# Reading a nanobody interface, mutation by mutation: a bacterial dinitrogenase cofactor-biosynthesis domain

The target is a dinitrogenase iron-molybdenum cofactor biosynthesis domain-containing protein from Bacteria. The binder is a nanobody, a single antibody domain that reaches its target mainly through three loops, CDR1 to CDR3.

Target sequence: MKLAIVTEDKTTISEHLGGAPYFMVITIEGNKVVNRETREKMSHKEFAGKETHPPIDEKGRHGIGPTASERHQKIFDVIKDCDVLIAGRMGLGAYTDMKGFGLKVICTDVKDIDEAVSLYMTGKLTHREDRIC

Starting nanobody: QVQLVESGGGLVQPGGSLRLSCAASGFTLSDYVTYWVRQAPGKGPEWLSHMLPNSNEAKYTDSVKGRFTISRDNAKNTLYLQMNSLKPDDTAVYYCVAFNVRLLSGFYWGQGTQVTVSS

Co-folded model of the target and the binder:
Amino acid sequence: MKLAIVTEDKTTISEHLGGAPYFMVITIEGNKVVNRETREKMSHKEFAGKETHPPIDEKGRHGIGPTASERHQKIFDVIKDCDVLIAGRMGLGAYTDMKGFGLKVICTDVKDIDEAVSLYMTGKLTHREDRIC
Amino acid sequence: QVQLVESGGGLVQPGGSLRLSCAASGFTLSDYVTYWVRQAPGKGPEWLSHMLPNSNEAKYTDSVKGRFTISRDNAKNTLYLQMNSLKPDDTAVYYCVAFNVRLLSGFYWGQGTQVTVSS
């Protein structure tokens, strides 16, 4: 099974699903970590050529077409082989979309990736509903 | 060769104190999440406390918070557990455990040290 962990620095868990440049992908078989890799993920700048992100005062209204859903789909395409998505925080729209794509989503206040993976593997990493906004 | 060796266990009266040590060799302990875990007869493992890699931050389960203190001496490559106000329920084999995602074999366990709290 595979965990995808949102990260900006490859050592800590990011609160910024959309803005963070990396996933750390951890492959677990039984009680063993059998692989670790870093994947680059779609960032906001990858949409700049389409002008789908209007000026700062046009957020949340509704971009032409489902711009947020397109970003969430592009993010998911990087980790579609994963079972669990771990982030520090997540917006309600992203949370809903990632669950709809079939991921188990965990939002956590744990910052250290090694700690979070050890807690996950011992059944002690809990999802925090108060970290969905 | 990676190795963790616990020591400092023994027989102690209720209310007493013990200090456990865990000497690490073959790797730098401070690069790992490091745990103290105990297993009482007929029970599953209880994960008591851990320290974060490259940090003095420590966390505790409720059953030992305020009585037990985890610490690490990086110069000696050694993890410690100071146990105060010991109770008969603290009787167990105590294990040192290290974890890092860069190690593809998972958790590393020591062989354990027995702590017995009895009148």
């Amino acid at each position: 099974m595979k965990l995808a962990i949102v990260t900006e620095d490859k050592t800590t868990i990011s609160e910024h699903l959309g803005g963070a440049p990396y996933f750390m992908v951890i492959t677990i078989e039984g009680n063993k970590v059998v692989n670790r890799e870093t994947r680059e993920k779609m960032s906001h700048k990858e949409f700049a050529g389409k002008e789908t992100h209007p000026p700062i005062d046009e957020k949340g209204r509704h971009g032409i077409g489902p711009t947020a859903s397109e970003r969430h789909q592009k993010i998911f395409d990087v980790i579609k082989d994963c079972d669990v998505l771990i982030a520090g925080r997540m917006g309600l729209g992203a949370y809903t979309d990632m669950k709809g794509f079939g991921l188990k989503v965990i939002c956590t206040d744990v910052k250290d990736i090694d700690e979070a993976v050890s807690l996950y593997m011992t059944g002690k990493l809990t999802h925090r509903e108060d970290r969905i906004c | 060769q990676v190795q963790l060796v616990e020591s400092g266990g023994g027989l102690v009266q209720p209310g007493g104190s013990l200090r456990l040590s865990c000497a690490a060799s073959g790797f730098t302990l401070s690069d790992y999440v490091t745990y103290w875990v105990r297993q009482a007869p007929g029970k599953g493992p209880e994960w008591l406390s851990h320290m974060l890699p490259n940090s003095n931050e420590a966390k505790y389960t409720d059953s030992v918070k305020g009585r037990f203190t985890i610490s690490r001496d990086n110069a000696k490559n050694t993890l410690y557990l100071q146990m105060n106000s010991l109770k008969p329920d603290d009787t167990a084999v105590y294990y040192c455990v290290a974890f890092n995602v860069r190690l593809l074999s998972g958790f590393y366990w020591g062989q354990g040290t027995q702590v017995t709290v009895s009148s």

Residues are numbered sequentially along each chain. All the structures and effects described here were computed; none was measured in an experiment.

The site on the target combines a helical stretch, from D114 to T122, with neighboring strand and loop residues. It offers acidic side chains (D112, D114, E115), a greasy patch (V117, M121 and strand residue V33) and basic residues (K32, R36, K124). In the starting model, the nanobody's Y35 in CDR1 hydrogen-bonded to target S118. In CDR2, H50 and K59 both engaged target E115, with L52 alongside, while P53 lay against D112. CDR3 supplied F99 and F107 to the greasy patch, V101 between I26 and V117, R102 near R36 and D114, and L104 along V33 to N35.

Each mutant below was built on the best design so far, called the incumbent, and compared with it. The first incumbent was the starting nanobody.

## CDR1 and CDR2 over the helix, with the CDR3 rim

The first mutant carried K59H in CDR2 and F107L in CDR3. Together they are expected to reduce affinity greatly, so the incumbent stayed. K59 had formed a salt bridge with target E115, and F107 had rested against S118 and M121. The model could not place the mutant reliably. Leucine keeps F107's greasiness but lacks its aromatic ring, which may have mattered; the pair does not show which mutation did the harm.

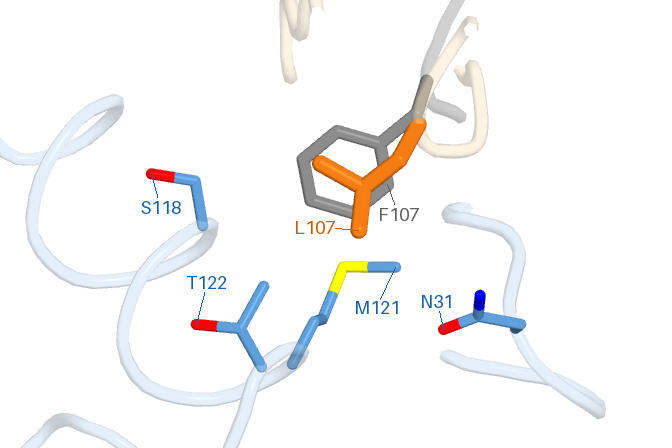
F107L, with the old side chain in gray, the new one in orange and target residues N31, S118, M121 and T122 in blue. Only one of the repeated predictions is pictured each time, with dashes for its possible hydrogen bonds; the text goes by what most predictions agree on, which may be fewer bonds.

The next mutant combined Y35L in CDR1 with L103V in CDR3, and a large loss of affinity is expected; neither mutation was kept. Y35 had both touched and hydrogen-bonded to target S118, whereas L103 had no steady contact with the target. Leucine cannot make a side-chain hydrogen bond, a plausible reason for the loss, though L103V was not tested separately.

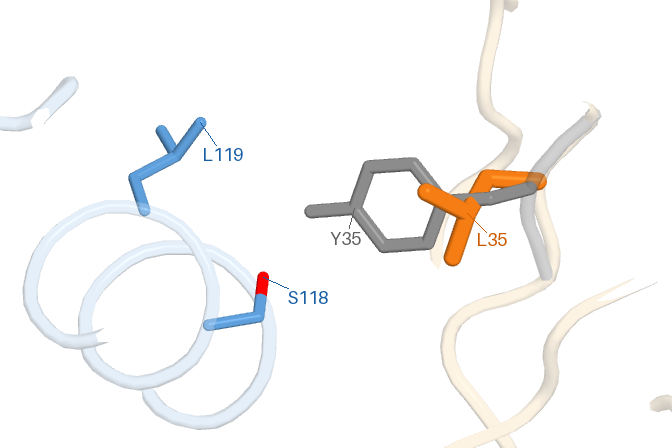
Y35L laid onto the earlier design's pose, near target residues S118 and L119.

Y35 changed again in the third mutant, Y35E with P53D. This too is expected to reduce affinity strongly, and the incumbent was unchanged. P53 had sat against target D112, so P53D set one acid near another, and repulsion between them may have contributed. Y35E also removed the tyrosine ring at S118, leaving the two effects entangled.

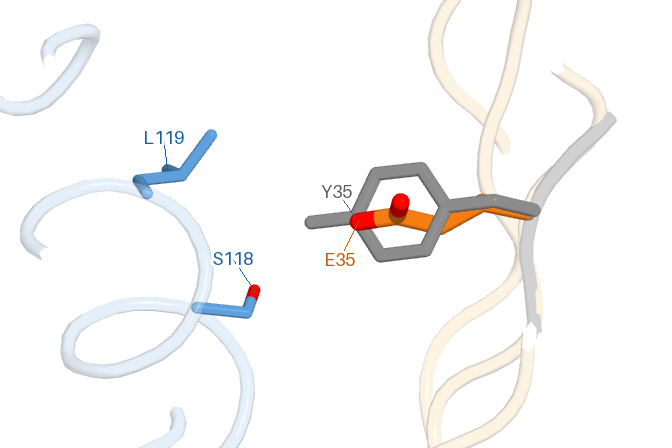
Y35E laid onto the earlier design's pose, near target residues S118 and L119.

The fourth mutant joined H50K in CDR2 to L104I in CDR3, and its affinity is expected to be much reduced. The starting nanobody remained the incumbent. H50 had hydrogen-bonded to target E115, while L104 had covered V33, V34 and N35. Lysine's positive charge should suit an acid, and isoleucine is as greasy as leucine, so the contacts do not explain this result.

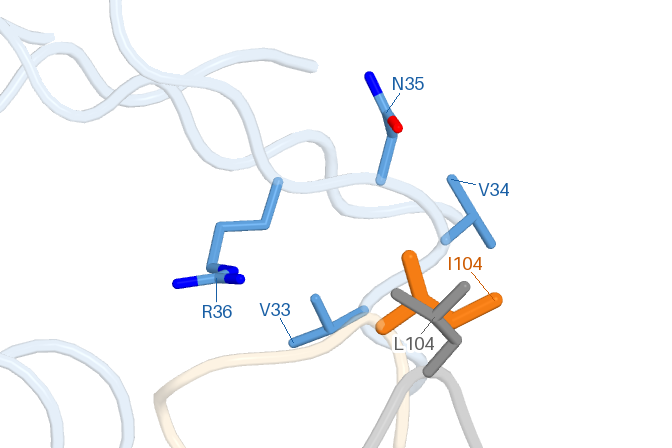
L104I laid onto the earlier design's pose, near target residues V33, V34, N35 and R36.

K59D and G106Y made up the fifth mutant. A severe reduction in affinity is expected, and both mutations were dropped. K59D replaced the positive partner of target E115 with a negative side chain, turning attraction into likely repulsion. G106 had only grazed N31, K32 and V33; the bulk of a tyrosine there may also have hurt, but the pair cannot settle it.

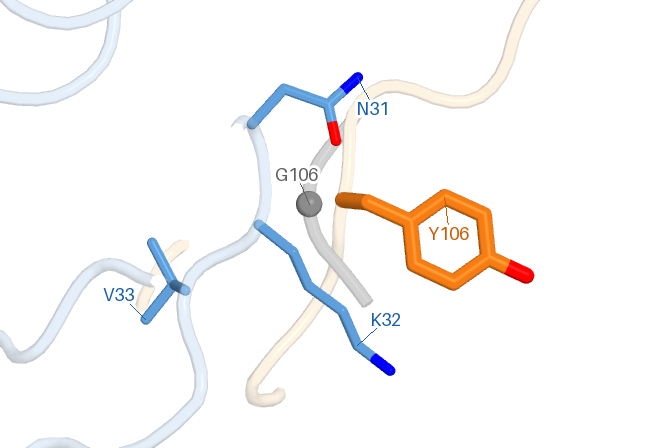
G106Y, near target residues N31, K32 and V33.

## N100 beside target D114

N100D was made alone, and it is expected to reduce affinity greatly. The incumbent kept its asparagine. N100 had made only slight contact with target D114, yet the mutation exchanged a neutral side chain for an acid beside an acid. Repulsion is the likely reason, and here no second mutation clouds the reading.

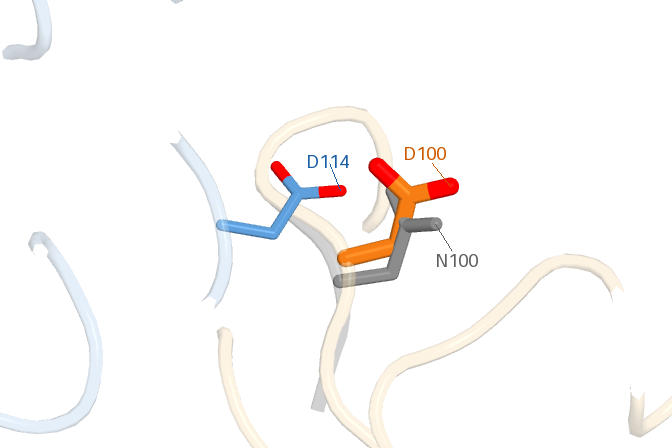
N100D, beside target residue D114.

At the same position, N100I was paired with L103F. Affinity is again expected to fall sharply, so neither was carried forward. Isoleucine carries no charge, but it cannot offer the polar side chain that asparagine had near D114. That mismatch may have contributed, as may the larger ring at position 103, where leucine had made no steady contact.

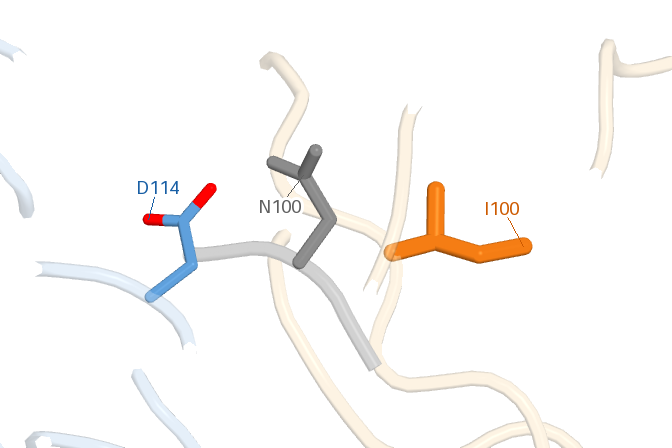
N100I, beside target residue D114.

## CDR3 along the target strand, V33 to R36

The next mutant paired L104F with S105G, and it is expected to enhance affinity. Both mutations were carried forward in a new incumbent. F104 still touched target V34 and N35 but lost L104's contact with V33. S105 had only brushed K32 and V33; G105 instead formed a backbone-to-backbone hydrogen bond with V33. Glycine's lack of a side chain may have let the chains pair there, although the gain belongs to the two mutations together.

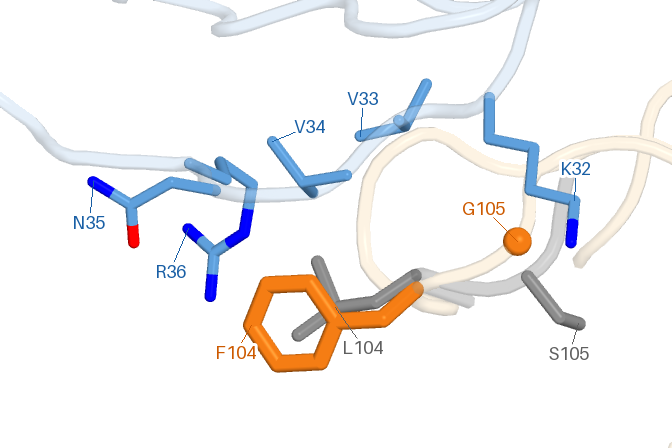
L104F and S105G, near target residues K32, V33, V34, N35 and R36.

Y35H and G105I were then tried on this new incumbent. The pair is expected to reduce affinity strongly, and the incumbent stood. Histidine is polar and aromatic, but it is smaller than tyrosine and lacks its hydroxyl group, which may have weakened the fit at target S118. G105I put a bulky side chain where glycine's backbone had bonded to V33. Either change could have been responsible.

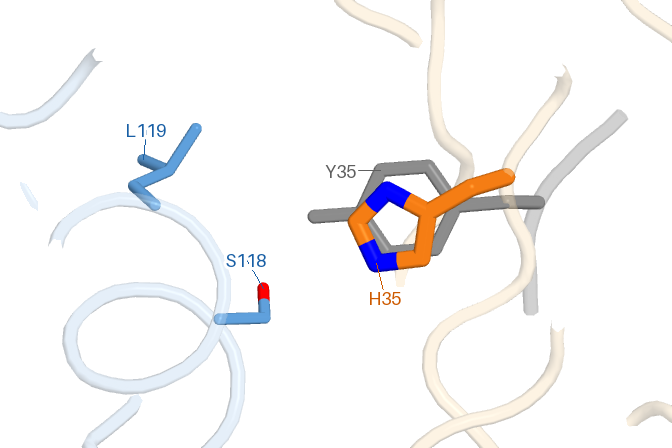
Y35H, near target residues S118 and L119.

## R102 and N100, between target R36 and D114

N100S and R102G came together in the next mutant, which is expected to enhance affinity; it became the incumbent. S100 kept the slight contact with target D114. R102 had made a salt bridge with D114 while sitting close to the like-charged R36, and G102 merely skimmed R36. Relief from that repulsion may have outweighed the lost salt bridge, but the contribution of N100S was not isolated.

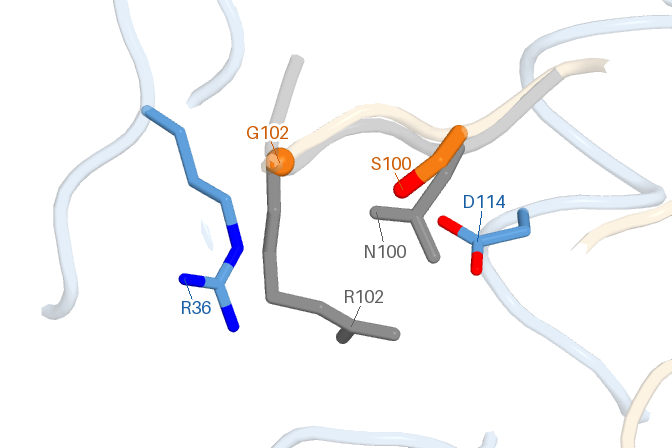
R102G and N100S, near target residues R36 and D114.

## CDR2 against E115, and the aromatic side chains of CDR3

L52Y in CDR2 was combined with G106Q in CDR3. Affinity is expected to drop greatly, and the incumbent was retained. L52 had lain against target E115, and G106 had barely met V33. Tyrosine is larger than leucine and may have crowded the site, but glutamine also added bulk at position 106.

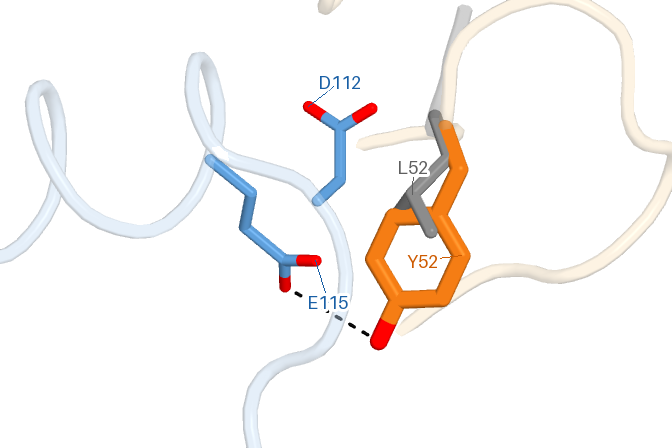
L52Y, near target residues D112 and E115.

G106Q returned in the next mutant, this time with F99L. A large loss of affinity is expected here as well, and the incumbent did not change. F99 had reached V33, D114, V117, S118 and M121, the broadest set of target contacts in CDR3. Leucine is greasy but smaller and has no ring, so it probably could not cover the same ground. G106Q shares the blame to an unknown degree.

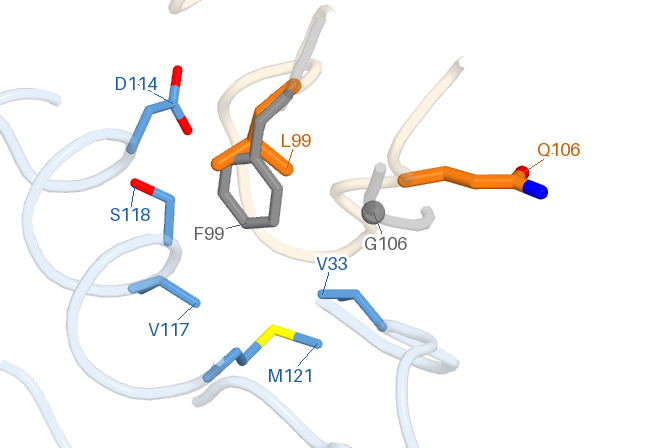
F99L and G106Q laid onto the earlier design's pose, near target residues V33, D114, V117, S118 and M121.

L52M was tested alone. It is expected to reduce affinity, a plain loss but not among the severe ones, and leucine was kept. M52 still lay against target E115 and also gained contact with D112. On contacts alone this might have looked favorable, so they do not explain the result.

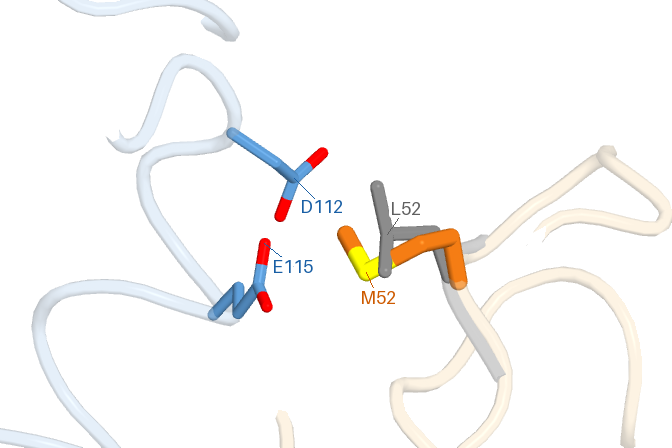
L52M, near target residues D112 and E115.

G105Y and F107N were introduced together, and they are expected to reduce affinity severely; the incumbent retained G105 and F107. F107 had packed against S118, M121 and T122, where polar asparagine would be a poor substitute for a greasy ring. G105Y also placed a large side chain at the site of the backbone bond to V33, so the damage cannot be divided between them.

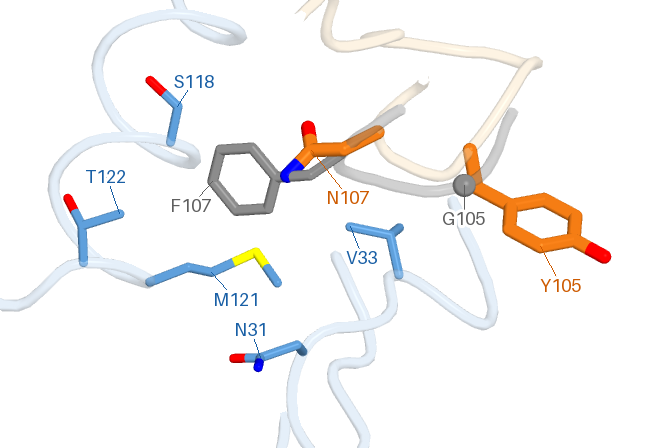
F107N and G105Y laid onto the earlier design's pose, near target residues N31, V33, S118, M121 and T122.

## V101 and position 102, around target R36

G102P, made alone, is expected to reduce affinity greatly, and it was not adopted. P102 lost the faint contact with target R36. Its neighbor V101 also lost its contacts with I26 and V117 and its backbone hydrogen bond to D114. Proline is rigid, so it may have shifted the loop and pulled V101 out of place.

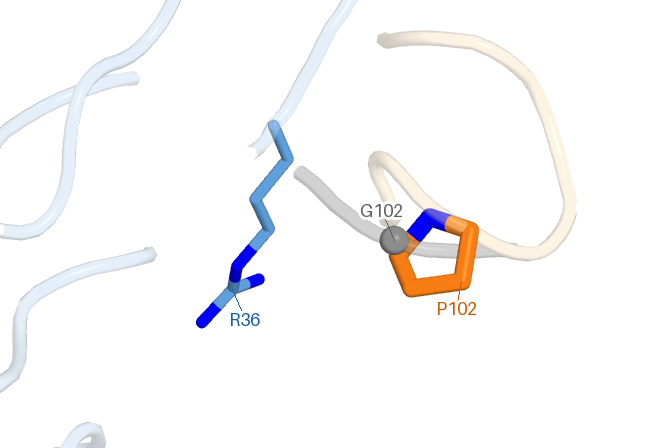
G102P, near target residue R36.

V101G tested that neighbor directly. It is expected to reduce affinity strongly, and valine was kept. V101 had touched I26, R36 and V117, with its backbone hydrogen-bonded to D114. G101 made a backbone hydrogen bond to R36 instead, which evidently did not compensate in the prediction. Losing the greasy side chain is the likely reason.

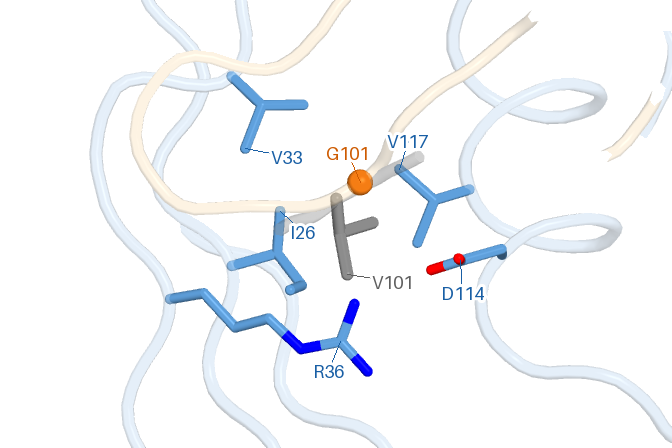
V101G, near target residues I26, V33, R36, D114 and V117.

G102N, also made alone, is expected to enhance affinity, and it was carried forward as the incumbent. Where G102 had scarcely touched target R36, N102 packed against it and formed a hydrogen bond. A neutral, polar side chain can meet arginine without bringing a second positive charge, which probably accounts for the gain.

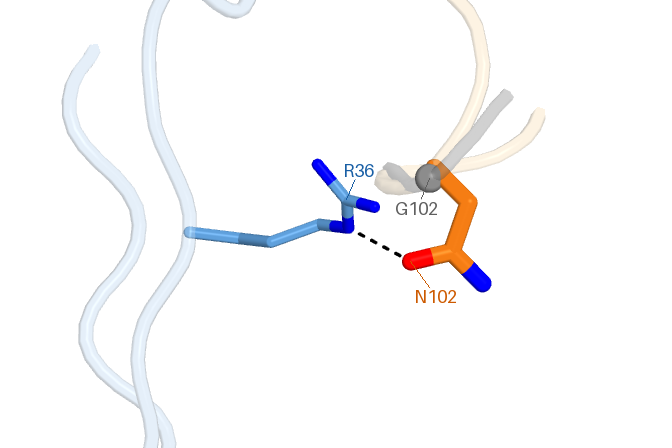
G102N, near target residue R36.

## The final design

The G102N mutant was the best overall. It carries N100S, R102N, L104F and S105G relative to the starting nanobody, and is expected to enhance affinity greatly over it.

Final nanobody: QVQLVESGGGLVQPGGSLRLSCAASGFTLSDYVTYWVRQAPGKGPEWLSHMLPNSNEAKYTDSVKGRFTISRDNAKNTLYLQMNSLKPDDTAVYYCVAFSVNLFGGFYWGQGTQVTVSS

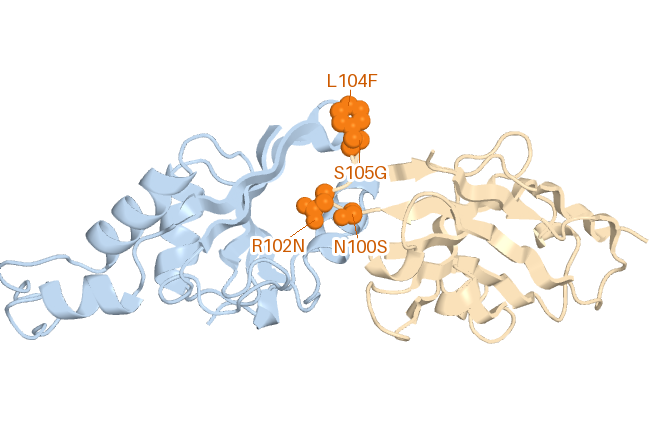
The whole final complex, with the target in pale blue, the binder in pale orange and the side chains that differ from the start as orange spheres.

## What this target wants from a binder

The predictions favor a greasy, aromatic CDR3 core. F99 and F107 should stay phenylalanine, since leucine at either position, and asparagine at 107, appeared only in mutants that lost heavily, though always with a second mutation. V101 is better supported: V101G failed alone, so a greasy side chain is favored between target I26 and V117.

Near target R36, position 102 favors a neutral, polar side chain. Asparagine improved on glycine, and proline was strongly unfavorable. Arginine brings a like charge, but its replacement was tested only alongside N100S. At position 100, facing D114, avoid an acid; small, polar serine was accepted in a favorable pair.

Along the target strand, the predictions favor F104 with G105, whose backbone bonds to V33. Bulky side chains at 105 and 106 are best avoided, with the caution that none was tested alone.

Over the helix, keep Y35 at S118, and H50 and a positive K59 at E115. Their replacements all fared badly, but always in pairs. Keep L52 too, since even the modest change to methionine was unfavorable by itself. Near D112 and E115, added acids are a poor choice on charge grounds. The wider lesson is that a new contact is not enough: M52 gained one and G101 gained a hydrogen bond, yet both mutants were predicted to bind less tightly.